The target is the metal-sensitive transcriptional regulator from Bacilli, and the binder is a 92-residue minibinder.

Target sequence: MTEEKKKVLNRLRRTEGQIRGIQKMIDEEKECIDVITQLSAVRSSIDRVMGMIVAENLKHCFENPEKDPKEQEERLAQAINMIVKK

Starting binder, the first parent: DDDDDDEDDEELVEELVKLIKKAFKMLNPEVAEELLEIIYEAIKEGGGSDKDQAKLKEKVLDMAKKRNLSPEERVALLAIILAFIVLIQIIQ

Predicted complex (target, then binder):
Amino acid sequence: MTEEKKKVLNRLRRTEGQIRGIQKMIDEEKECIDVITQLSAVRSSIDRVMGMIVAENLKHCFENPEKDPKEQEERLAQAINMIVKK
Amino acid sequence: DDDDDDEDDEELVEELVKLIKKAFKMLNPEVAEELLEIIYEAIKEGGGSDKDQAKLKEKVLDMAKKRNLSPEERVALLAIILAFIVLIQIIQ
Repeated sequence: MTEEKKKVLNRLRRTEGQIRGIQKMIDEEKECIDVITQLSAVRSSIDRVMGMIVAENLKHCFENPEKDPKEQEERLAQAINMIVKK
Repeated sequence: DDDDDDEDDEELVEELVKLIKKAFKMLNPEVAEELLEIIYEAIKEGGGSDKDQAKLKEKVLDMAKKRNLSPEERVALLAIILAFIVLIQIIQ
């Protein structure tokens, strides 16, 4: 748990730094392709964070199987909708 | 920096694969076989677009209805699909 939280936060901090770098690139009028390449890296990093959160929640789901399965089903279906919606 | 991202990706993929395997063991073998067919067809069709991913979810829920699966089995199915969709998005 705490180790997984640290991994998520570390990746978000790196992503935050990337976003600041992109702000500087735009202010310096860097080429469109270079800016879009960095934005794509940010998007991939965010997808990775979402994957880490999903993996942790799936582990928790399997560790607590006697919880209301209908509620778990509804939450998983909603999570799928949110992940697909991009 | 980039090297760390590659290692983290591999760990996440391995973790998601383990979760998928665990959830498959909760399924009746006949249900597991039909689910694999649905997933295989999704991979053949490309599987990457939001529409493809939404269609995958609908096919799995449709199977669960037709087979009158328990809520526990439906949780296992949805967990597999969620992990699979995340894998697709990471790999792209």

Every structure here is computed, and each change in binding is predicted, not measured.

## Variant 1: position 78

In the parent, the binder's Leu78, on helix 4, packs against the target's Glu73, Leu76, Ala77 and Ile80. What happens when the only replacement is Leu78 to Phe?

The variant comes out level with the parent in the prediction, so the parent stays. Phe78 rests on the same four target residues. Both side chains are hydrophobic, which probably lets one stand in for the other, and a few light contacts lost elsewhere seem to cost little.

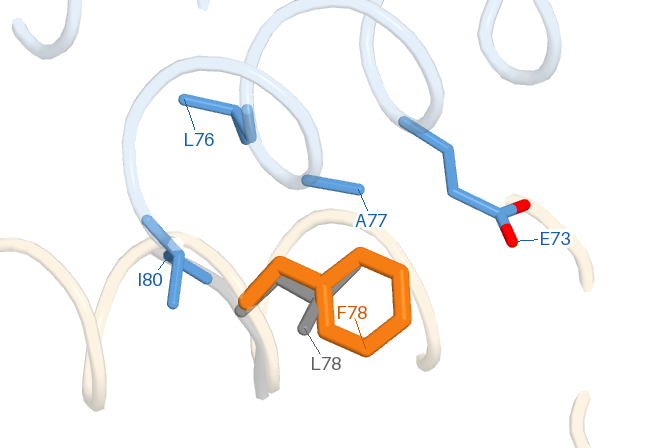
Leu78 to Phe beside the target's Glu73, Leu76, Ala77 and Ile80, with the old side chain in gray, the new one in orange and target residues in blue. Only one of the repeated predictions is pictured each time, with dashes for its possible hydrogen bonds; a bond that most other predictions lack is treated as absent in the text.

## Variant 2: positions 4, 9, 19 and 78

Four replacements come together: Asp4 to Asn, Asp9 to Glu, Leu19 to Lys and Leu78 to Ala. On helix 1 of the binder, Asp4 only grazes the target's Arg14, Asp9 forms a salt bridge with Arg48, and Leu19 lies on Ala55, Leu58, Lys59 and Phe62. Leu78 has the contacts already described. How does the set fare?

It comes out far behind in the prediction, and the parent stays. The model finds no binding arrangement it can trust, so there are no new contacts to read. One likely problem is Lys19, which puts a positive charge among hydrophobic target residues and next to the target's own Lys59, though the set cannot single it out.

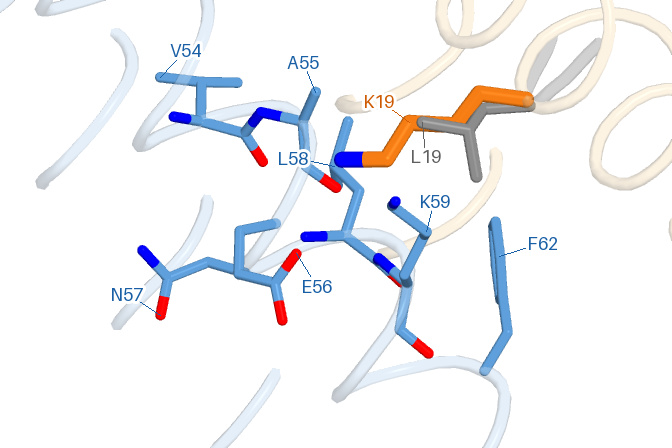
Leu19 to Lys, laid onto the earlier design's pose, near the target's Ala55, Leu58, Lys59 and Phe62.

## Variant 3: positions 8, 9, 78 and 89

Asp8 of the binder forms a salt bridge with the target's Arg11, and its backbone hydrogen-bonds to Arg48. Asp9 pairs with Arg48 as well. On helix 4, the side chain of Gln89 hydrogen-bonds to the backbone of the target's Ile83. What follows from Asp8 to Trp, Asp9 to Gln, Leu78 to Ile and Gln89 to His?

This variant comes out behind in the prediction, and the parent stays. Trp8 packs on Arg11, Arg48 and Met52, Gln9 keeps a hydrogen bond to Arg48, Ile78 touches only Glu73 and Leu76, and His89 packs on Ile83. Contact is plentiful, but two negative charges facing target arginines are gone, which may be part of the cost.

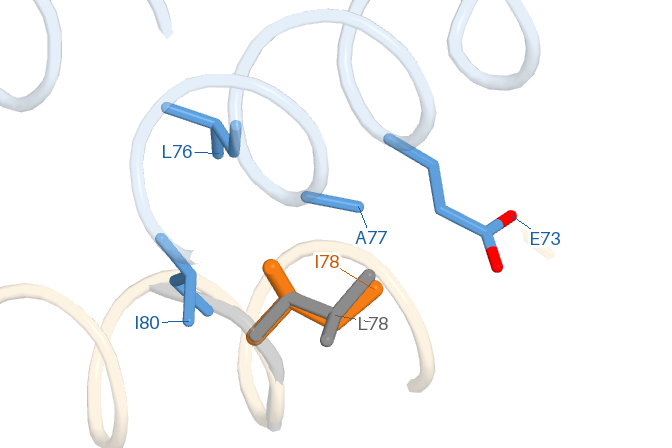
Leu78 to Ile beside the target's Glu73, Leu76, Ala77 and Ile80.

## Variant 4: positions 57, 79, 82 and 83

Lys57, on helix 3 of the binder, packs on the target's Ile80 and hydrogen-bonds to Asn81. On helix 4, Ala79 sits on Phe62, Leu82 on Val54, Ala79 and Ile80 of the target, and Ala83 lightly brushes Leu58. Can the interface take Lys57 to Leu, Ala79 to Glu, Leu82 to Val and Ala83 to Arg?

The variant comes out far behind in the prediction, and the parent stays. Again no pose is reliable. Glu79 would set a charge against the aromatic ring of Phe62, a plausible source of trouble, but the four replacements cannot be separated.

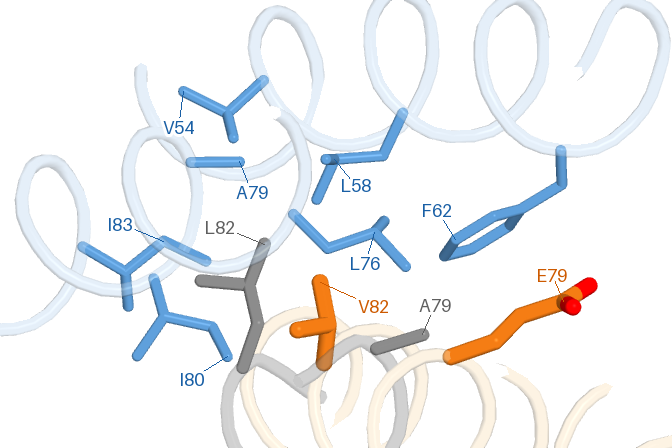
Leu82 to Val and Ala79 to Glu near the target's Val54, Leu58, Phe62, Leu76, Ala79 and Ile80.

## Variant 5: positions 8, 50, 72 and 82

Now the replacements are Asp8 to Asn, Asp50 to Pro, Glu72 to Arg and Leu82 to Glu. In the binder, Asp50 leans on the target's Val84 and Glu72 on Pro69, while Asp8 and Leu82 have the roles given above. What does the prediction make of them?

It puts the variant far behind, and the parent stays. The model commits to no interface. Glu82 would bring a negative charge to a spot lined by Val54, Ala79 and Ile80, which probably hurts, whatever the other three contribute.

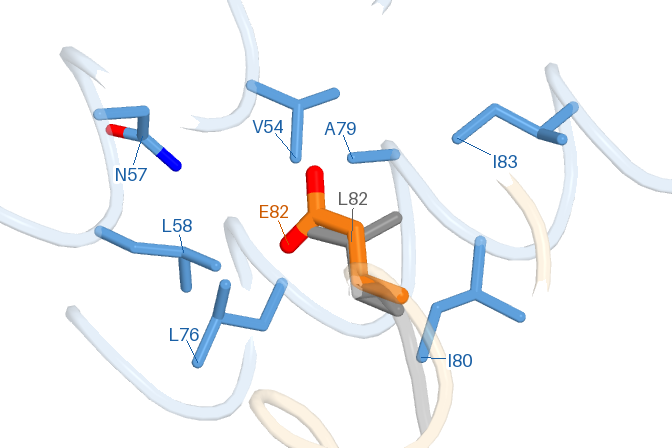
Leu82 to Glu near the target's Val54, Leu58, Leu76, Ala79, Ile80 and Ile83.

## Variant 6: positions 4, 23, 71 and 79

Asp4 of the binder barely reaches the target's Arg14, Ala23 and Ala79 both pack on Phe62, and Pro71 packs on Pro69 and Lys70. How does the binder change with Asp4 to Ile, Ala23 to Gly, Pro71 to Val and Ala79 to Met?

The variant comes out ahead in the prediction and becomes the parent, carrying all four replacements forward. Met79 now covers Leu58, Phe62 and Leu76, and Val71 adds Glu73 to its contacts. Gly23 hardly meets Phe62, and Ile4 has no lasting contact. The backbone of the binder's Ile90 gains a hydrogen bond to Arg48. The longer, hydrophobic Met79 is a likely help, but the credit belongs to the set.

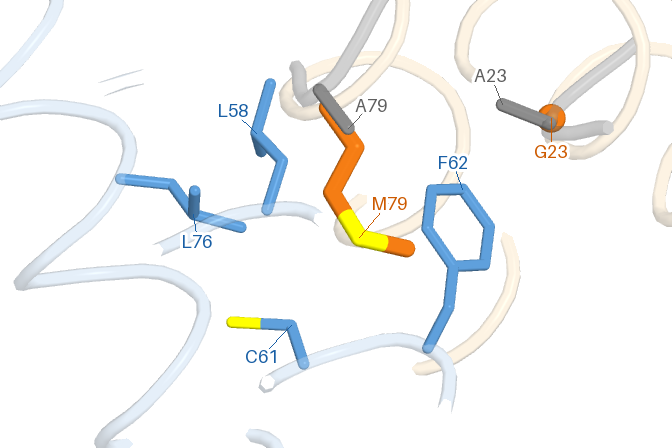
Ala79 to Met and Ala23 to Gly near the target's Leu58, Cys61, Phe62 and Leu76.

## Variant 7: positions 57, 75, 79 and 90

In the new parent, the binder's Val75 lies on the target's Gln72 and Glu73, and Ile90 packs on Arg48 as well as bonding to it through its backbone. Lys57 and Met79 are as described. What do Lys57 to Phe, Val75 to Gln, Met79 to Leu and Ile90 to His do?

Together they come out far behind in the prediction, and the parent stays. No dependable pose emerges. Phe57 cannot offer the side-chain hydrogen bond that Lys57 makes to Asn81, which may matter, but nothing here isolates it.

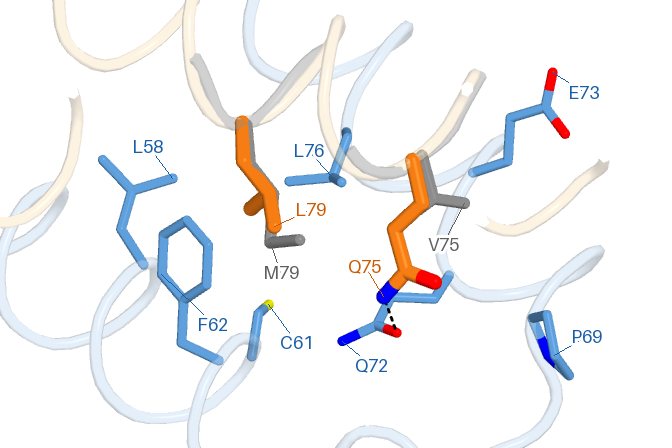
Met79 to Leu and Val75 to Gln near the target's Leu58, Phe62, Gln72, Glu73 and Leu76.

## Variant 8: positions 12, 15, 78 and 90

Leu12 of the binder packs on the target's Gly51 and Met52, Glu15 forms a salt bridge with Lys59, and Leu78 now touches Glu73, Leu76 and Ile80. What if Leu12 becomes Gln, Glu15 becomes Leu, Leu78 becomes His and Ile90 becomes Asp?

The variant comes out far behind in the prediction, and the parent stays. The modelled interface is too uncertain to interpret. Leu15 has no charge to pair with Lys59, one probable loss among four changes.

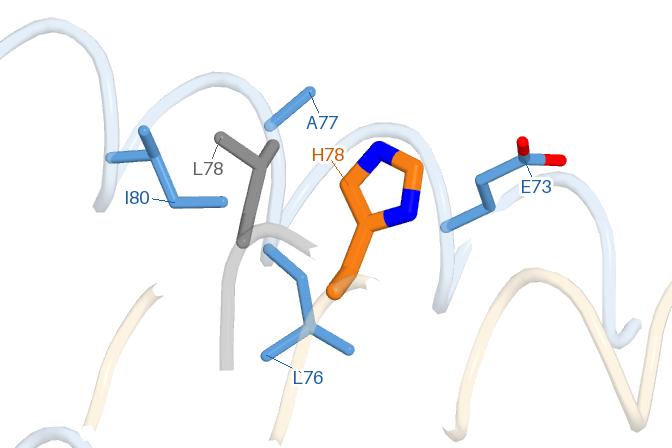
Leu78 to His beside the target's Glu73, Leu76, Ala77 and Ile80.

## Variant 9: position 74

Arg74, on helix 4 of the binder, packs on the target's Glu73 and forms a salt bridge with it. What does the single replacement Arg74 to Gln do?

It alone comes out far behind in the prediction, and the parent stays. The confident pose disappears. Gln is polar but uncharged, so the likeliest explanation is the lost attraction to Glu73.

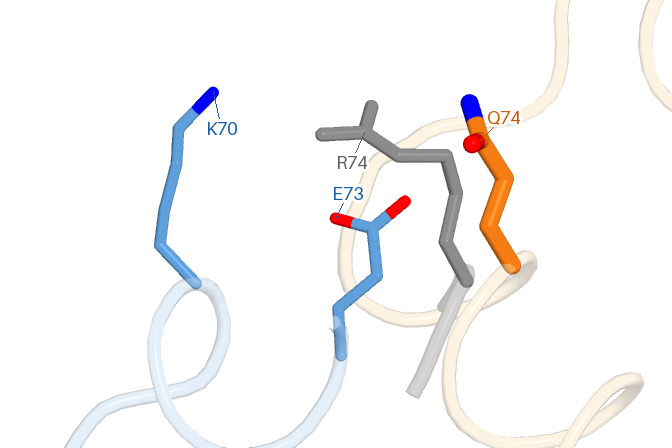
Arg74 to Gln beside the target's Lys70 and Glu73.

## Variant 10: position 71

Val71 of the binder, carried in from the sixth variant, packs on the target's Pro69, Lys70 and Glu73. Does Val71 to Ala, on its own, shift the prediction?

It comes out about even with the parent, which stays. The smaller Ala71 touches only Pro69. Meanwhile the binder's Val75 picks up Pro69 and its Leu82 picks up Ile83, which may offset the loss.

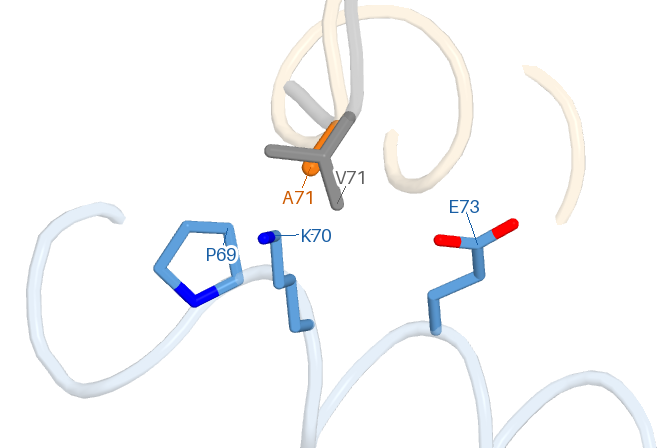
Val71 to Ala beside the target's Pro69, Lys70 and Glu73.

## Variant 11: positions 5, 50, 81 and 89

Asp5 of the binder forms salt bridges with the target's Arg11 and Arg14, and Ile81 packs on Ile80. Asp50 and Gln89 still hold Val84 and the backbone of Ile83. What comes of Asp5 to Glu, Asp50 to Ile, Ile81 to Tyr and Gln89 to Ala?

The variant comes out behind in the prediction, and the parent stays. Tyr81 remains on Ile80, but Glu5 and Ile50 have no steady partner and Ala89 only skims Asp47. Ala has no side-chain group for the hydrogen bond to Ile83, a probable share of the cost.

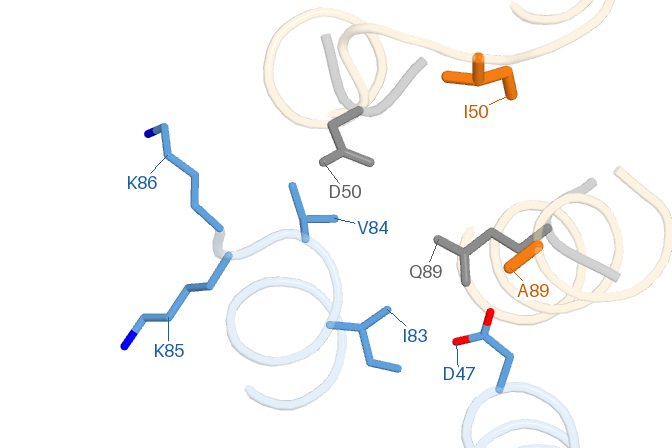
Gln89 to Ala and Asp50 to Ile near the target's Asp47, Ile83, Val84, Lys85 and Lys86.

## Variant 12: position 78

Leu78 to Ala returns, this time alone and on the newer parent, where Leu78 packs on the target's Glu73, Leu76 and Ile80. Is the result the same as in the second variant?

No: it comes out ahead in the prediction, and Ala78 is carried forward in a new parent. Ala78 touches only Leu76, while the binder's Leu82 gains Ile83. Fewer contacts at the replaced position do not readily explain a gain.

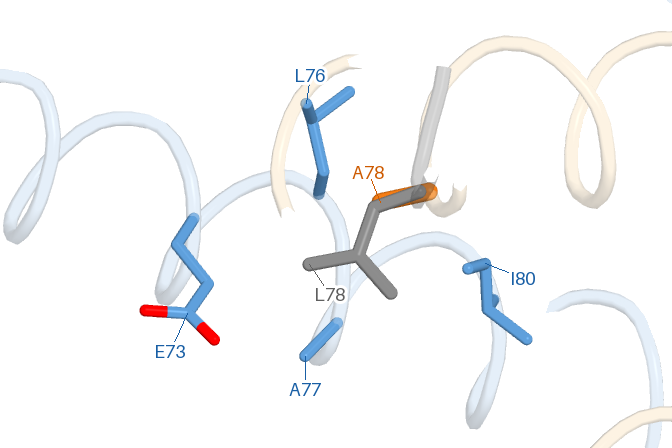
Leu78 to Ala beside the target's Glu73, Leu76, Ala77 and Ile80.

## Variant 13: positions 12, 16, 72 and 89

Leu16 of the binder only grazes the target's Ala55, and Glu72 only grazes Pro69. Leu12 packs on Gly51 and Met52, while Gln89 bonds to the backbone of Ile83 and rests on Lys86. How do Leu12 to Phe, Leu16 to Ile, Glu72 to Tyr and Gln89 to Pro fare?

They come out far behind in the prediction, and the parent stays. The model offers no credible pose. Pro89 cannot make the side-chain hydrogen bond of Gln89, a possible factor that the set leaves unproven.

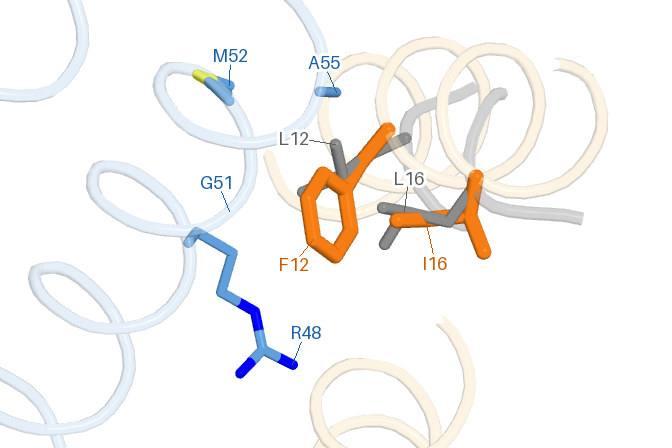
Leu12 to Phe and Leu16 to Ile, laid onto the earlier design's pose, near the target's Arg48, Gly51, Met52 and Ala55.

## Variant 14: positions 9, 15, 85 and 90

Asp9 of the binder now has salt bridges with both Arg11 and Arg48 of the target. Glu15 pairs with Lys59, though it also lies near the like-charged Glu56, and Ile85 packs on Val84. What happens with Asp9 to Ser, Glu15 to Tyr, Ile85 to Leu and Ile90 to Tyr?

The variant comes out far behind in the prediction, and the parent stays. The interface cannot be placed with confidence. Two negative charges that face positive target residues are removed, a likely contributor.

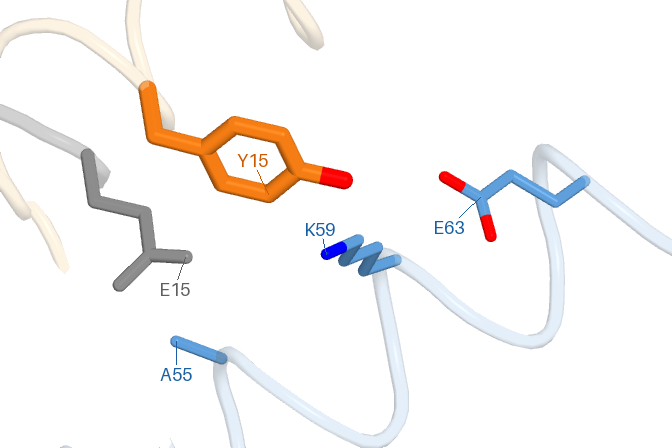
Glu15 to Tyr beside the target's Ala55, Lys59 and Glu63.

## Variant 15: positions 7, 8, 19 and 26

Glu7 of the binder has no steady contact, and Asp8 now barely meets the target's Arg11 and Arg14. Leu19 covers Ala55, Leu58, Lys59 and Phe62, and Met26 packs on Phe62. What do Glu7 to Lys, Asp8 to Glu, Leu19 to Ile and Met26 to Leu bring?

The variant comes out ahead in the prediction and becomes the parent with all four replacements. Glu8 forms salt bridges with Arg11 and Arg14, Ile19 gives up only Phe62, Leu26 stays on Phe62, and Lys7 remains without a partner. Glu keeps the charge of Asp on a longer side chain, which may explain the new pairing, though not how the gain divides.

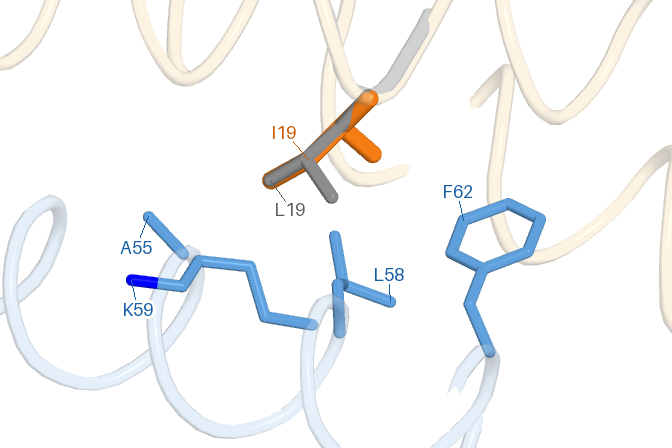
Leu19 to Ile beside the target's Ala55, Leu58, Lys59 and Phe62.

## Variant 16: positions 22, 44, 50 and 54

Lys22 of the binder packs on the target's Phe62, Lys44 touches nothing steadily, Asp50 skims Val84, Lys85 and Lys86, and Ala54 skims Val84. What follows from Lys22 to Arg, Lys44 to Ala, Asp50 to Glu and Ala54 to Glu?

The variant comes out ahead in the prediction, and all four replacements are carried forward. Arg22 stays on Phe62, Ala44 is still free, Glu50 packs on Val84 and Lys85, and Glu54 packs on Val84. Added negative charge near target lysines is a plausible benefit, but no single replacement can claim the result.

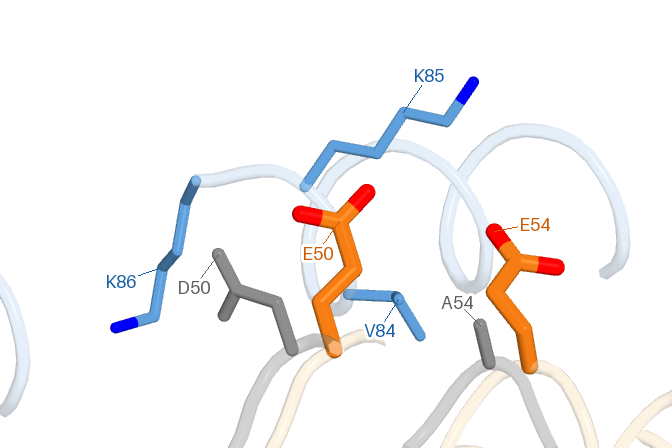
Asp50 to Glu and Ala54 to Glu near the target's Val84, Lys85 and Lys86.

## Variant 17: positions 9, 16, 22 and 74

Asp9 of the binder pairs with the target's Arg11 and Arg48, Leu16 brushes Ala55, Arg22 packs on Phe62, and Arg74 pairs with Glu73. How does the parent respond to Asp9 to Glu, Leu16 to Val, Arg22 to Glu and Arg74 to His?

The variant comes out far behind in the prediction, and the parent stays. No firm pose survives. His74 carries less positive charge than Arg under neutral conditions, and the earlier loss from Gln74 alone makes this a reasonable suspect.

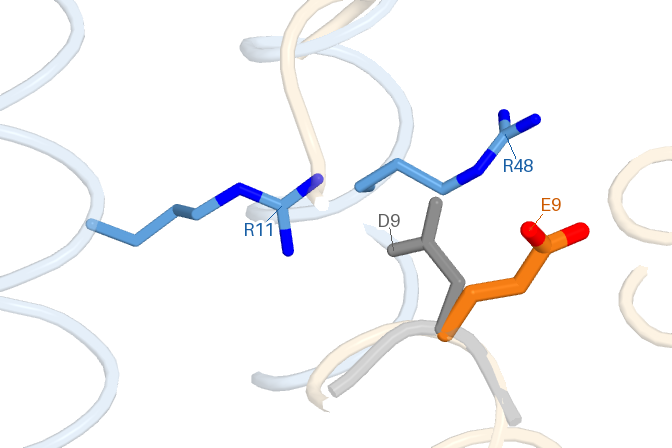
Asp9 to Glu, laid onto the earlier design's pose, beside the target's Arg11 and Arg48.

## What this target wants

The overall best is the sixteenth variant, which comes out far ahead of the starting binder in the prediction, with a confidently modelled interface.

Final binder: DDDIDDKEDEELVEELVKIIKRGFKLLNPEVAEELLEIIYEAIAEGGGSEKDQEKLKEKVLDMAKKRNLSVEERVALAMIILAFIVLIQIIQ

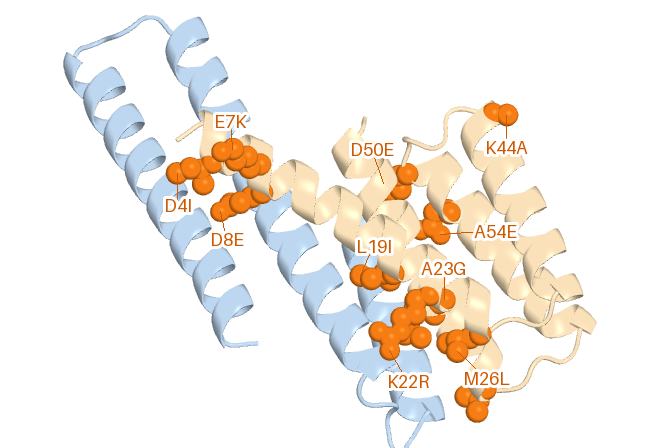
The whole final complex, with the target in pale blue, the binder in pale orange and the side chains that differ from the start as orange spheres.

The predictions favor a binder that matches charge at the edges and stays hydrophobic between them. Along helix 1, negative side chains at positions 5, 8, 9, 11 and 15 face the target's Lys7, Arg11, Arg14, Arg48 and Lys59. Length may matter too: Glu8 belongs to a set that gains, whereas Glu5 and Glu9 appear only in sets that lose. On helix 4, Arg74 opposite Glu73 is the clearest requirement, because its replacement by Gln was tested alone.

Hydrophobic side chains suit positions 12, 19, 26, 79, 82, 85 and 86, which cover target residues from Gly51 to Phe62 and from Leu76 to Val84. Leu or Ile serves at 19, and Met79 arrives with a gain. Position 78 is forgiving in size, since Phe holds level and Ala, on a later parent, moves ahead. Position 71 accepts Val or Ala about equally.

Near the end of the target chain, Glu50 and Glu54 sit by Val84 and Lys85, while Lys57 and Gln89 supply hydrogen bonds to Asn81 and Ile83. What to avoid is charge in the hydrophobic stretch, as with Lys19, Glu79 or Glu82, and the loss of charges that face opposite ones. Apart from Arg74, these warnings come from grouped replacements, so they remain likely rather than settled.